# Designing a nanobody against a PemK-like, MazF-like toxin

The target is the PemK-like, MazF-like toxin of a type II toxin-antitoxin system from Halobacteria.

Target sequence: MTRGQLPNRIRRGDVVWVEDPFGFDASDGTDDPDDHPYVIISTDAHPFHGTEYLAMLITTTERDEAIGVQDTDWEYGSLSKPSYISPWTVVTVKDSALFGYQGQLEPIVVDTAVEQLPPYVGL

Starting nanobody, numbered sequentially along the chain: QVQLQESGGGLVQAGGSLRLSCAASGSDISNDPVGWYRQAPGKQRELVAVIQDWWIRYADSVKGRFTISRDNAKNTVYLQMDSLRPEDTAVYYCNAFVIGEDPERYWGQGTQVTVSS

Backbone model:
């Protein structure tokens, strides 16, 4: 295999492309494009793992609150544009809506992003 | 810079089969996600199936009836559609998502599939 390790199963840290997970709030003048990559943040502890996952949005918009993804943060794969994880944008993605695999981030950058979430939900 | 040409659409009775082809030119997309989408009149486009190397996904509505496959030597992706139903009636579009430096979608012109009851 020339691209490294396409997963048999979706794992935490996988960066995937998802058909419009918002469905109902299509591009409305936000600075994000319609197609966005997402980093999977859930594990096989998720009650519907294999069918559904929790994921965080990745965009090209730099914000102080976002977690920048450096080239060295990838186990496999890359994105050529500056990329930022948005810890305030957590969605459920269905396995059947995944249409592409970009690669996998190292656990430390995923942990960093996930650690930003508790204050956003009152913890 | 990638051009996609769909073929194989047509009129078929319910329960019948069709095989769609998506031939790519301009660039080798053998390692990129290539999928089939469909859009019925008045409805949103929906993903039907996608293949990236051995990584395959199907919409729930077509699982067990449709099969996506790829022939890298011909730079072509196929959608075998069996047990067709009237609700499968739509324009079917091929889409390549070229992962490279700047990921981007490329669309074909579409091929009509009409399933009569």
């Amino acid at each position: 295999m020339t691209r490294g390790q396409l997963p048999n199963r979706i794992r935490r840290g996988d960066v995937v492309w998802v058909e419009d997970p918002f469905g109902f709030d299509a591009s409305d003048g936000t600075d994000d494009p319609d197609d966005h990559p997402y980093v999977i943040i859930s594990t096989d502890a998720h009650p519907f793992h294999g069918t559904e996952y929790l994921a965080m949005l990745i965009t090209t918009t730099e914000r102080d609150e976002a977690i920048g993804v450096q080239d060295t943060d990838w186990e496999y794969g890359s994105l050529s544009k500056p990329s930022y994880i948005s810890p305030w944008t957590v969605v459920t993605v269905k396995d059947s809506a995944l249409f592409g695999y970009q690669g996998q981030l190292e656990p430390i950058v995923v942990d960093t992003a996930v650690e930003q979430l508790p204050p956003y939900v009152g913890l | 810079q990638v051009q996609l040409q769909e073929s194989g659409g047509g009129l078929v009775q319910a329960g019948g089969s069709l095989r769609l082809s998506c031939a790519a030119s301009g660039s080798d997309i053998s390692n990129d996600p290539v999928g089939w989408y469909r859009q019925a009149p008045g409805k949103q486009r929906e993903l039907v199936a996608v293949i990236q190397d051995w990584w395959i996904r199907y919409a729930d509505s077509v699982k067990g009836r449709f099969t996506i496959s790829r022939d890298n030597a011909k730079n072509t992706v196929y959608l075998q559609m069996d047990s067709l139903r009237p609700e499968d009636t739509a324009v079917y579009y091929c889409n390549a998502f070229v992962i490279g430096e700047d990921p981007e979608r490329y669309w074909g012109q579409g091929t009509q599939v009409t399933v009569s009851s």

All structures and binding effects here are computed predictions, and experiments might show something different.

## CDR3 and CDR1

The first mutant carried Ile99Gln in the nanobody's CDR3, and predicted binding was improved. Isoleucine had only grazed the target's Trp17, Tyr101 and Gln102. Glutamine packed against the target's Trp17 and Leu79 and hydrogen bonded to both the backbone and side chain of its Ser80. An amide may suit this partly polar site, although the whole pose also shifted, which blurs the cause. This mutant became the incumbent, the design to beat.

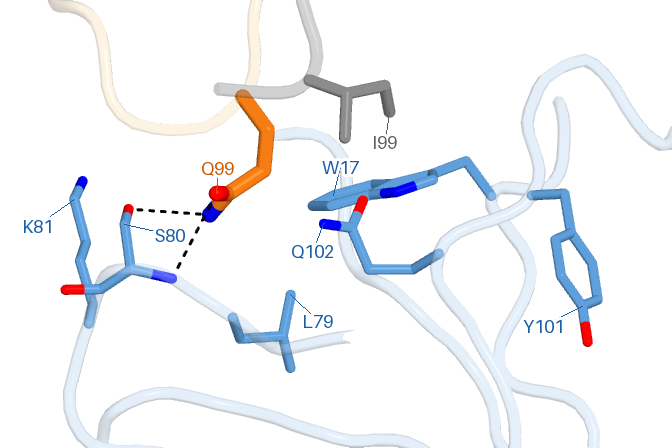
Ile99Gln, with the old side chain in gray, the new one in orange, and target residues including Trp17, Leu79 and Ser80 in blue. Only one of the repeated predictions is pictured each time, with dashes for its possible hydrogen bonds; some don't hold up in repeat predictions, and the text doesn't count them.

Next door, Val98Asp was predicted to be neutral. Neither side chain made a steady contact with the target. The binder's Gln99 traded its hydrogen bond to the target's Ser80 for bonds to the target's Gln102 and Tyr101 backbone, apparently an even exchange. The incumbent stayed.

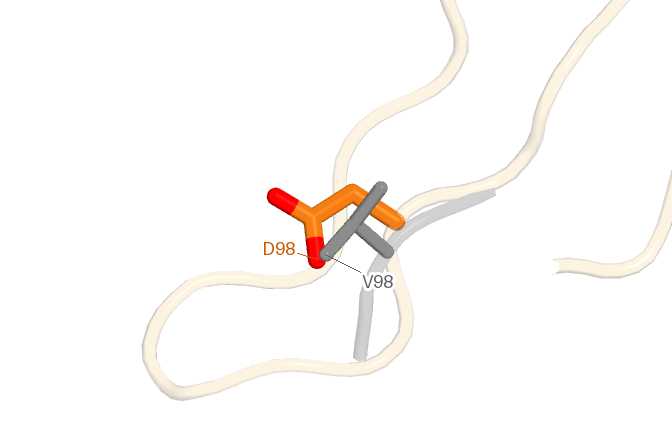
Val98Asp, with no target residue near enough to be drawn.

A mutant combining Asp32Tyr in CDR1 with Asp102Tyr and Glu104Lys in CDR3 was predicted to bind better. Binder position 32 had no steady contact before or after, and the new Tyr102 only brushed the target's Lys81. Lys104 formed a salt bridge with the target's Asp31, where glutamate had merely skimmed the target's Trp17 and Asp35. The binder's Gln99 also turned to hydrogen bond with the target's Tyr101 backbone and Gln102.

Shedding negative charge plausibly helps against such an acidic target, but no single mutation can take the credit. All three were carried into the new incumbent.

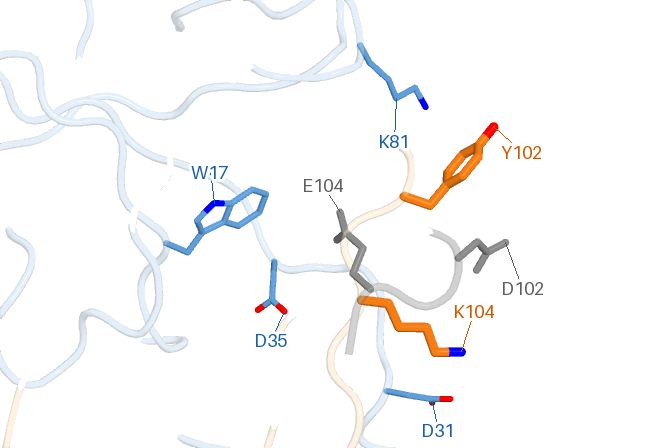
Glu104Lys and Asp102Tyr with the target's Trp17, Asp31, Asp35 and Lys81.

Pro33Leu, in CDR1, was predicted to be strongly deleterious. Leucine packed against the target's Gly100 just as proline had, but contacts elsewhere went missing, including the hydrogen bond from the binder's Gln99 to the target's Tyr101 backbone. Proline's compact, rigid ring may let the loop lie close to this target strand, where a longer side chain would get in the way.

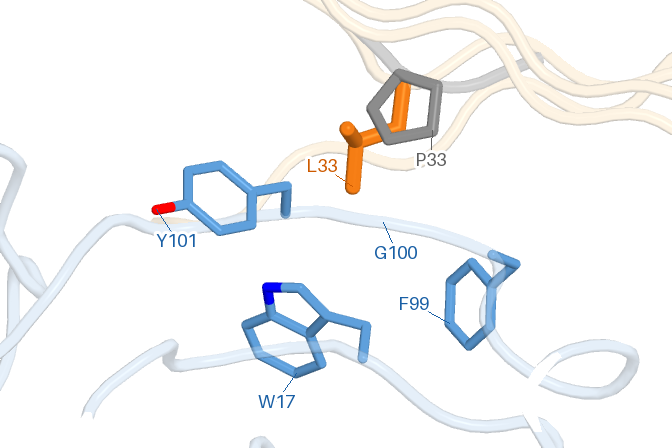
Pro33Leu beside the target's Phe99, Gly100 and Tyr101.

## The target's acidic patch at Glu19 and Asp35

With Arg105Ser, near the end of CDR3, predicted binding was sharply reduced. Arginine had formed salt bridges with the target's Glu19 and Asp35, both in loops, while resting against its Phe99. The serine mutant could not be placed on the target with confidence. A short, uncharged side chain presumably leaves those carboxylates without a partner.

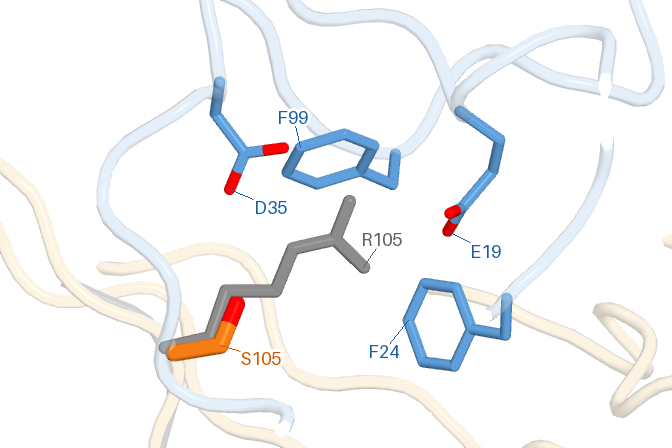
Arg105Ser laid onto the incumbent's pose, with the target's Glu19, Asp35 and Phe99.

Arg105Lys left predicted binding essentially unchanged. Lysine preserved the salt bridges to the target's Glu19 and Asp35 and the packing on its Phe99, and also paired with the target's Asp32. The site seems to want a positive charge on a long stalk, with no special need for arginine's guanidinium group. The incumbent kept its arginine.

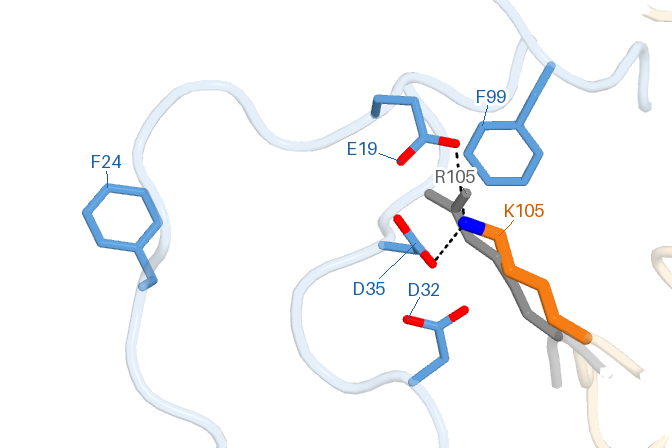
Arg105Lys with the target's Glu19, Asp32, Asp35 and Phe99.

The Arg105Ile mutant was a far poorer predicted binder. No reliable complex emerged to show what replaced arginine's contacts. Isoleucine offers a hydrocarbon surface that might suit the target's Phe99, but nothing for the nearby carboxylates. Together with serine and lysine, it suggests that charge and reach matter most here.

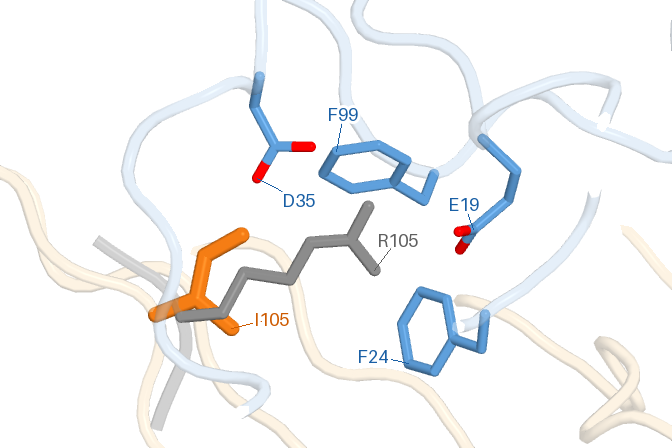
Arg105Ile laid onto the incumbent's pose, near the target's Glu19, Phe24, Asp35 and Phe99.

## Around the target's Trp17 and Phe99

Trp55Tyr, in CDR2, was predicted to bind more weakly. Tryptophan had spread across the target's Leu6, Leu98, Phe99, Gly100 and Tyr101 and hydrogen bonded to the backbone of its Pro7. Tyrosine retained only the Leu6 contact, and the binder's Arg57 came away from the target's Ile10. A single aromatic ring is probably too small to cover this broad, largely hydrophobic surface.

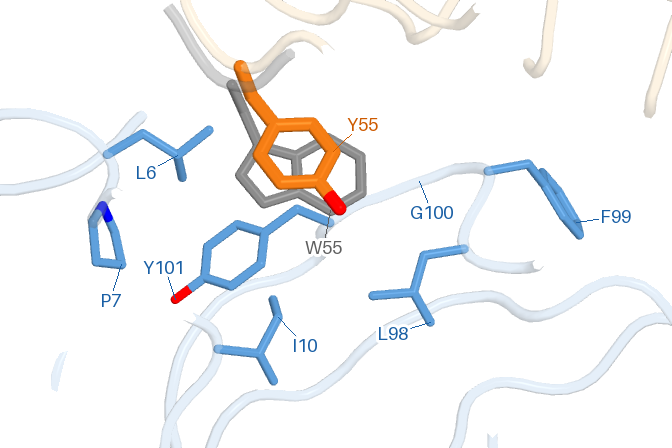
Trp55Tyr with target residues including Leu6, Pro7, Leu98 and Phe99.

Back in CDR3, Gln99Asp reduced predicted binding. The incumbent's glutamine hydrogen bonded to the target's Tyr101 backbone and Gln102, whereas aspartate simply lay against the target's Trp17. Aspartate is shorter and cannot donate a hydrogen bond, and holding its charge near an aromatic ring without a polar partner may be costly.

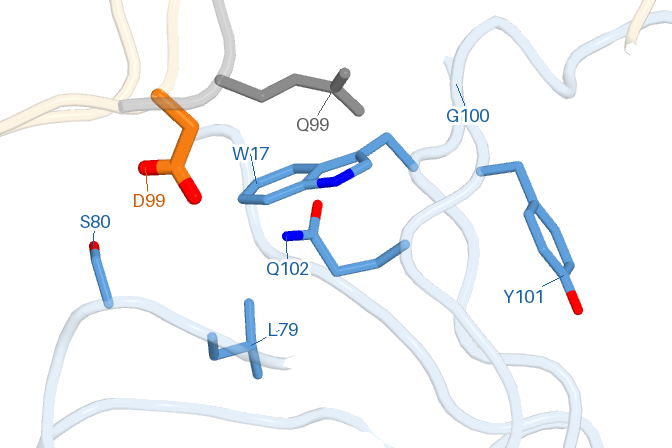
Gln99Asp with target residues including Trp17, Tyr101 and Gln102.

Predicted binding fell steeply with Phe97Leu, at the start of CDR3. Leucine still touched the same target residues as phenylalanine, Trp17 and Phe99, but the surroundings rearranged. The binder's Pro33, Tyr37 and Asn95 closed in on the target's Phe99, while its framework Tyr37 lost a hydrogen bond to the target's Glu19. A flat ring likely fills the space by these target aromatics in a way that leucine cannot, so touching the same partners is no guarantee of an equal fit.

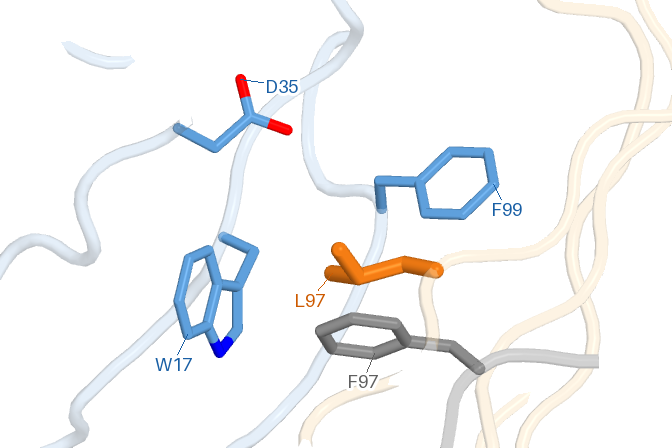
Phe97Leu with the target's Trp17, Asp35 and Phe99.

## CDR3 along the target's Ser80 and Gln102

Gln99Pro was predicted to bind about as well as the incumbent, which stayed in place. Proline gave up the hydrogen bonds to the target's Tyr101 backbone and Gln102 and packed on its Trp17. Those bonds were evidently dispensable, perhaps because ring packing or a stiffer loop compensated. Why proline should outdo the original isoleucine, also nonpolar, is not clear from the contacts.

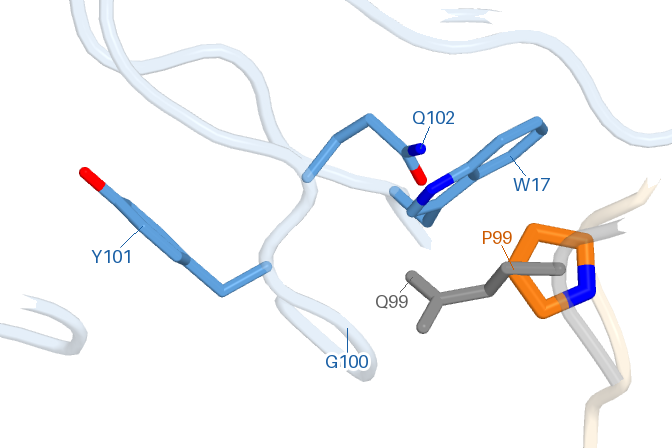
Gln99Pro with the target's Trp17, Gly100, Tyr101 and Gln102.

Predicted binding was also little changed by Gln99Glu. Glutamate lost glutamine's hydrogen bonds but made its own to the backbone and side chain of the target's Ser80, and packed against the target's Trp17, Leu79 and Gln102. Negative charge is thus tolerated here, possibly because glutamate, unlike aspartate, is long enough to find polar partners. Glutamine was retained.

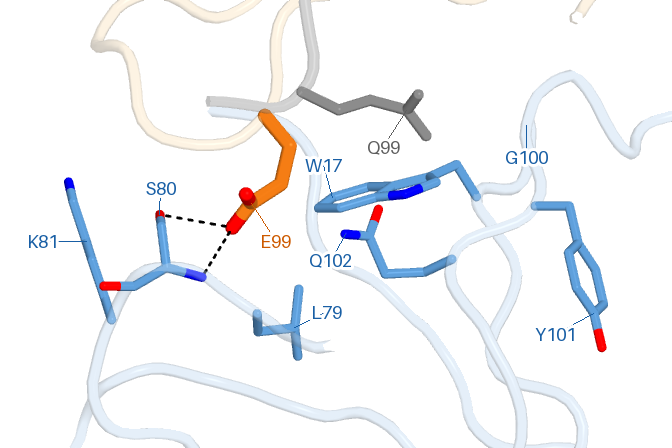
Gln99Glu with target residues including Trp17, Leu79, Ser80 and Gln102.

## CDR2 and CDR3 together

Combining Trp55His and Arg57Asp in CDR2 with Phe97Ile in CDR3 gave a much poorer predicted binder, with no dependable pose. Arg57 had formed a salt bridge with Asp95 on a target helix, packed on the target's Ile10 and hydrogen bonded to its Asn8 backbone. Aspartate there would set like charges face to face. The other mutations shrank aromatic side chains that had rested on the target's Phe99, so any of the three could have contributed.

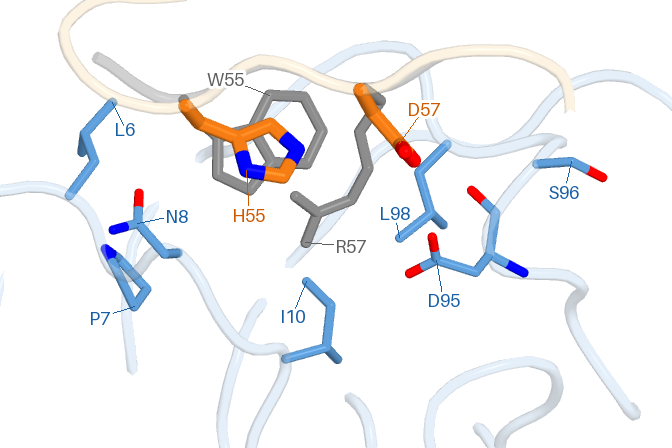
Trp55His and Arg57Asp laid onto the incumbent's pose, with target residues including Asn8, Ile10, Asp95 and Leu98.

Val50Ile in CDR2, together with Phe97Ile and Gly100His in CDR3, was predicted to bind far more weakly. The binder's Val50 and Phe97 had both packed on the target's Phe99, while the binder's Gly100 lay at the fringe of the target's Ser80. The mutant's placement was too uncertain to reveal new contacts. Losing the ring at position 97 is a suspect, given the leucine result, but crowding from the other mutations cannot be excluded.

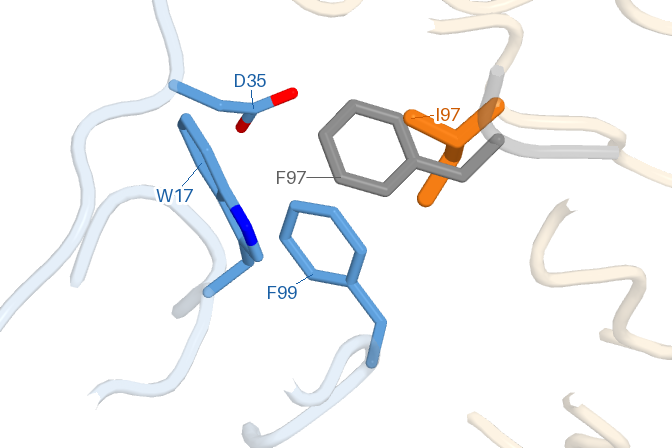
Phe97Ile with the target's Trp17, Asp35 and Phe99.

## The target's Lys81 loop and Tyr101 strand

The CDR3 mutation Glu101His was predicted to be neutral and was not adopted. Glutamate had packed against the target's Ser80 and Lys81 without forming a salt bridge. Histidine stayed against Lys81, and its backbone hydrogen bonded to Ser80. This position appears not to depend on a negative charge, despite the lysine beside it.

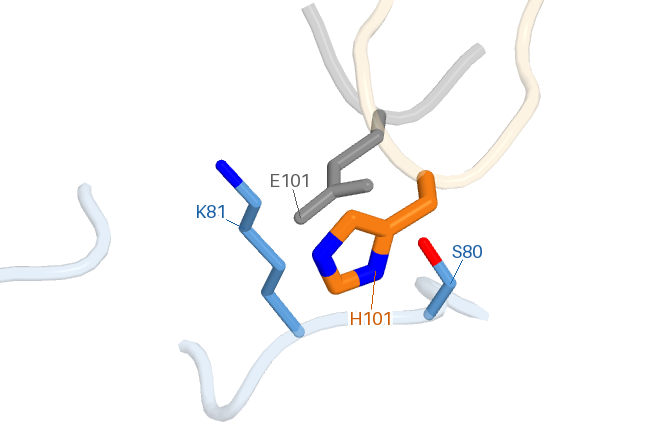
Glu101His with the target's Ser80 and Lys81.

Gln52Leu, in CDR2, was predicted to bind worse. Glutamine had packed on the target's Leu6 and Tyr101 and hydrogen bonded to the Tyr101 backbone. Leucine kept only Leu6, and the binder's Pro33 lost touch with the target's Gly100. The amide probably pins the binder to this strand, which a nonpolar side chain of similar size cannot do.

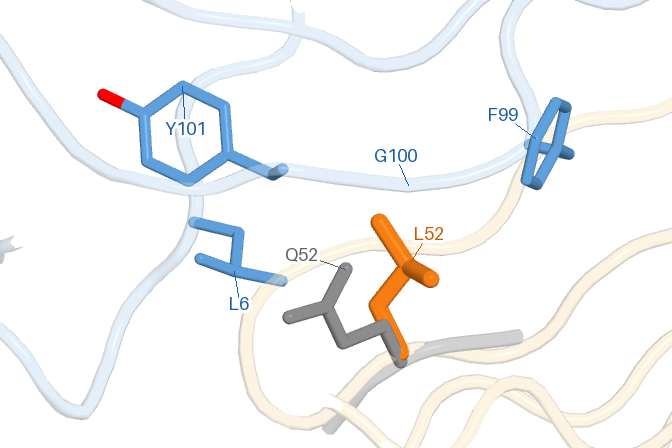
Gln52Leu with the target's Leu6, Phe99, Gly100 and Tyr101.

## CDR3 position 98 and the CDR2 hairpin

Val98Asp was tried again, now alongside the binder's Tyr32, Tyr102 and Lys104, and was predicted to be beneficial. Position 98 still made no steady target contact, but its neighbors gained packing: Phe97 against the target's Asp35, and Gln99 against the target's Gln102. The effect may be indirect, through the shape of a loop that by now carried less negative charge. A mutation that is neutral in one background can evidently help in another. This mutant became the incumbent.

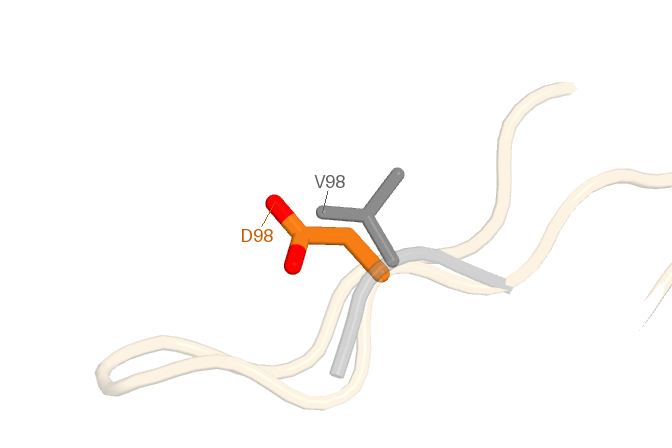
Val98Asp, with no target residue within drawing range.

Predicted binding was greatly reduced by the CDR2 trio Trp54His, Trp55Leu and Arg57Tyr, and the complex could not be modelled convincingly. The binder's Trp54 had scarcely reached the target's Asn8. Its Trp55, however, had covered the target's Ile10 and Leu98 through Tyr101, and its Arg57 had paired with the target's Asp95. Losing that broad ring and that charge seems the likelier cause, though the effects cannot be separated.

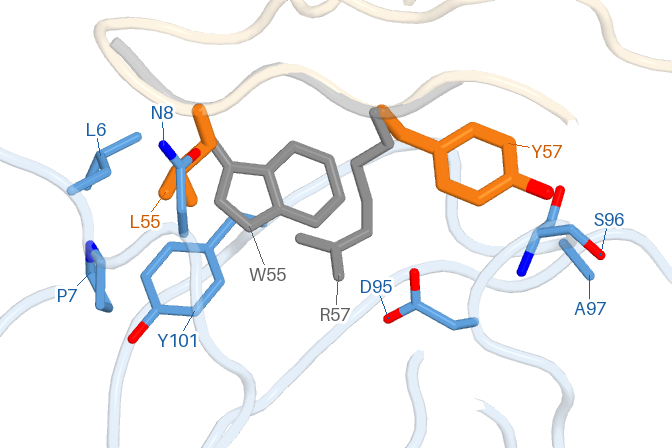
Trp55Leu and Arg57Tyr laid onto the incumbent's pose, with target residues including Leu6, Asn8, Asp95 and Tyr101.

On its own, Arg57Leu was predicted to be severely deleterious, and it too yielded no trustworthy pose. Leucine might imitate arginine's packing on the target's Ile10 and Leu98, but its side chain can supply neither the salt bridge to the target's Asp95 nor a hydrogen bond to its Asn8 backbone. Arginine's charged tip therefore looks important, and its loss alone could account for the triple mutants that replaced it.

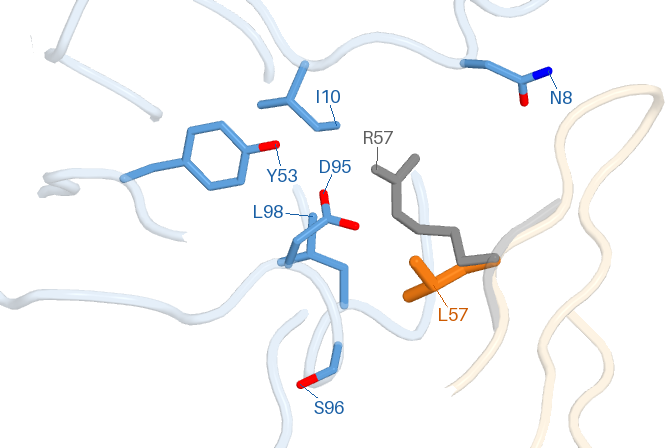
Arg57Leu laid onto the incumbent's pose, with target residues including Asn8, Ile10, Asp95 and Leu98.

## The whole interface

The best design overall carried Asp32Tyr, Val98Asp, Ile99Gln, Asp102Tyr and Glu104Lys. It was predicted to bind far better than the starting nanobody, with a confidently modelled interface.

Final sequence: QVQLQESGGGLVQAGGSLRLSCAASGSDISNYPVGWYRQAPGKQRELVAVIQDWWIRYADSVKGRFTISRDNAKNTVYLQMDSLRPEDTAVYYCNAFDQGEYPKRYWGQGTQVTVSS

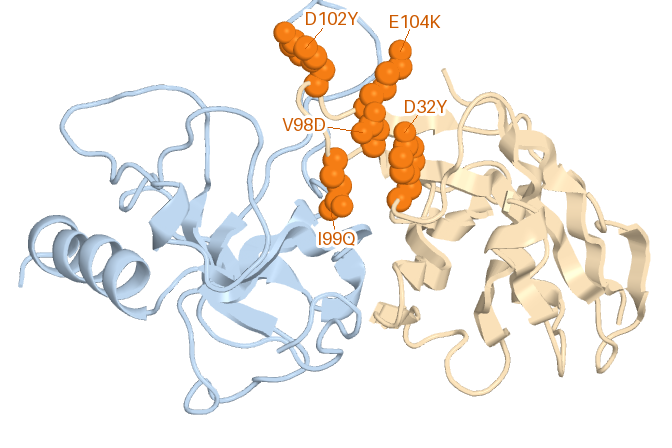
The final complex, with the target in pale blue, the binder in pale orange and the side chains that differ from the start as orange spheres.

The predictions favor a binder that covers the target's hydrophobic surface around Trp17 and Phe99 with aromatic rings and meets the flanking acids with long, positive side chains. On the binder, that means phenylalanine at 97 and tryptophan at 55, arginine or lysine at 105 for the target's Glu19 and Asp35, and arginine at 57 for its Asp95. Compact Pro33 and hydrogen-bonding Gln52 hold the binder against the target strand at Gly100 and Tyr101.

The middle of CDR3 allows more freedom. Binder position 99 accepts glutamine, glutamate or proline, and 101 accepts glutamate or histidine. The predictions also favor Tyr32, Tyr102 and Lys104 as a set, and Asp98 in their company.

The changes to avoid in the binder, by these predictions, are removing the positive charge at 57 or 105, shrinking the aromatics at 55 or 97, putting leucine at 33 or 52, and placing aspartate at 99.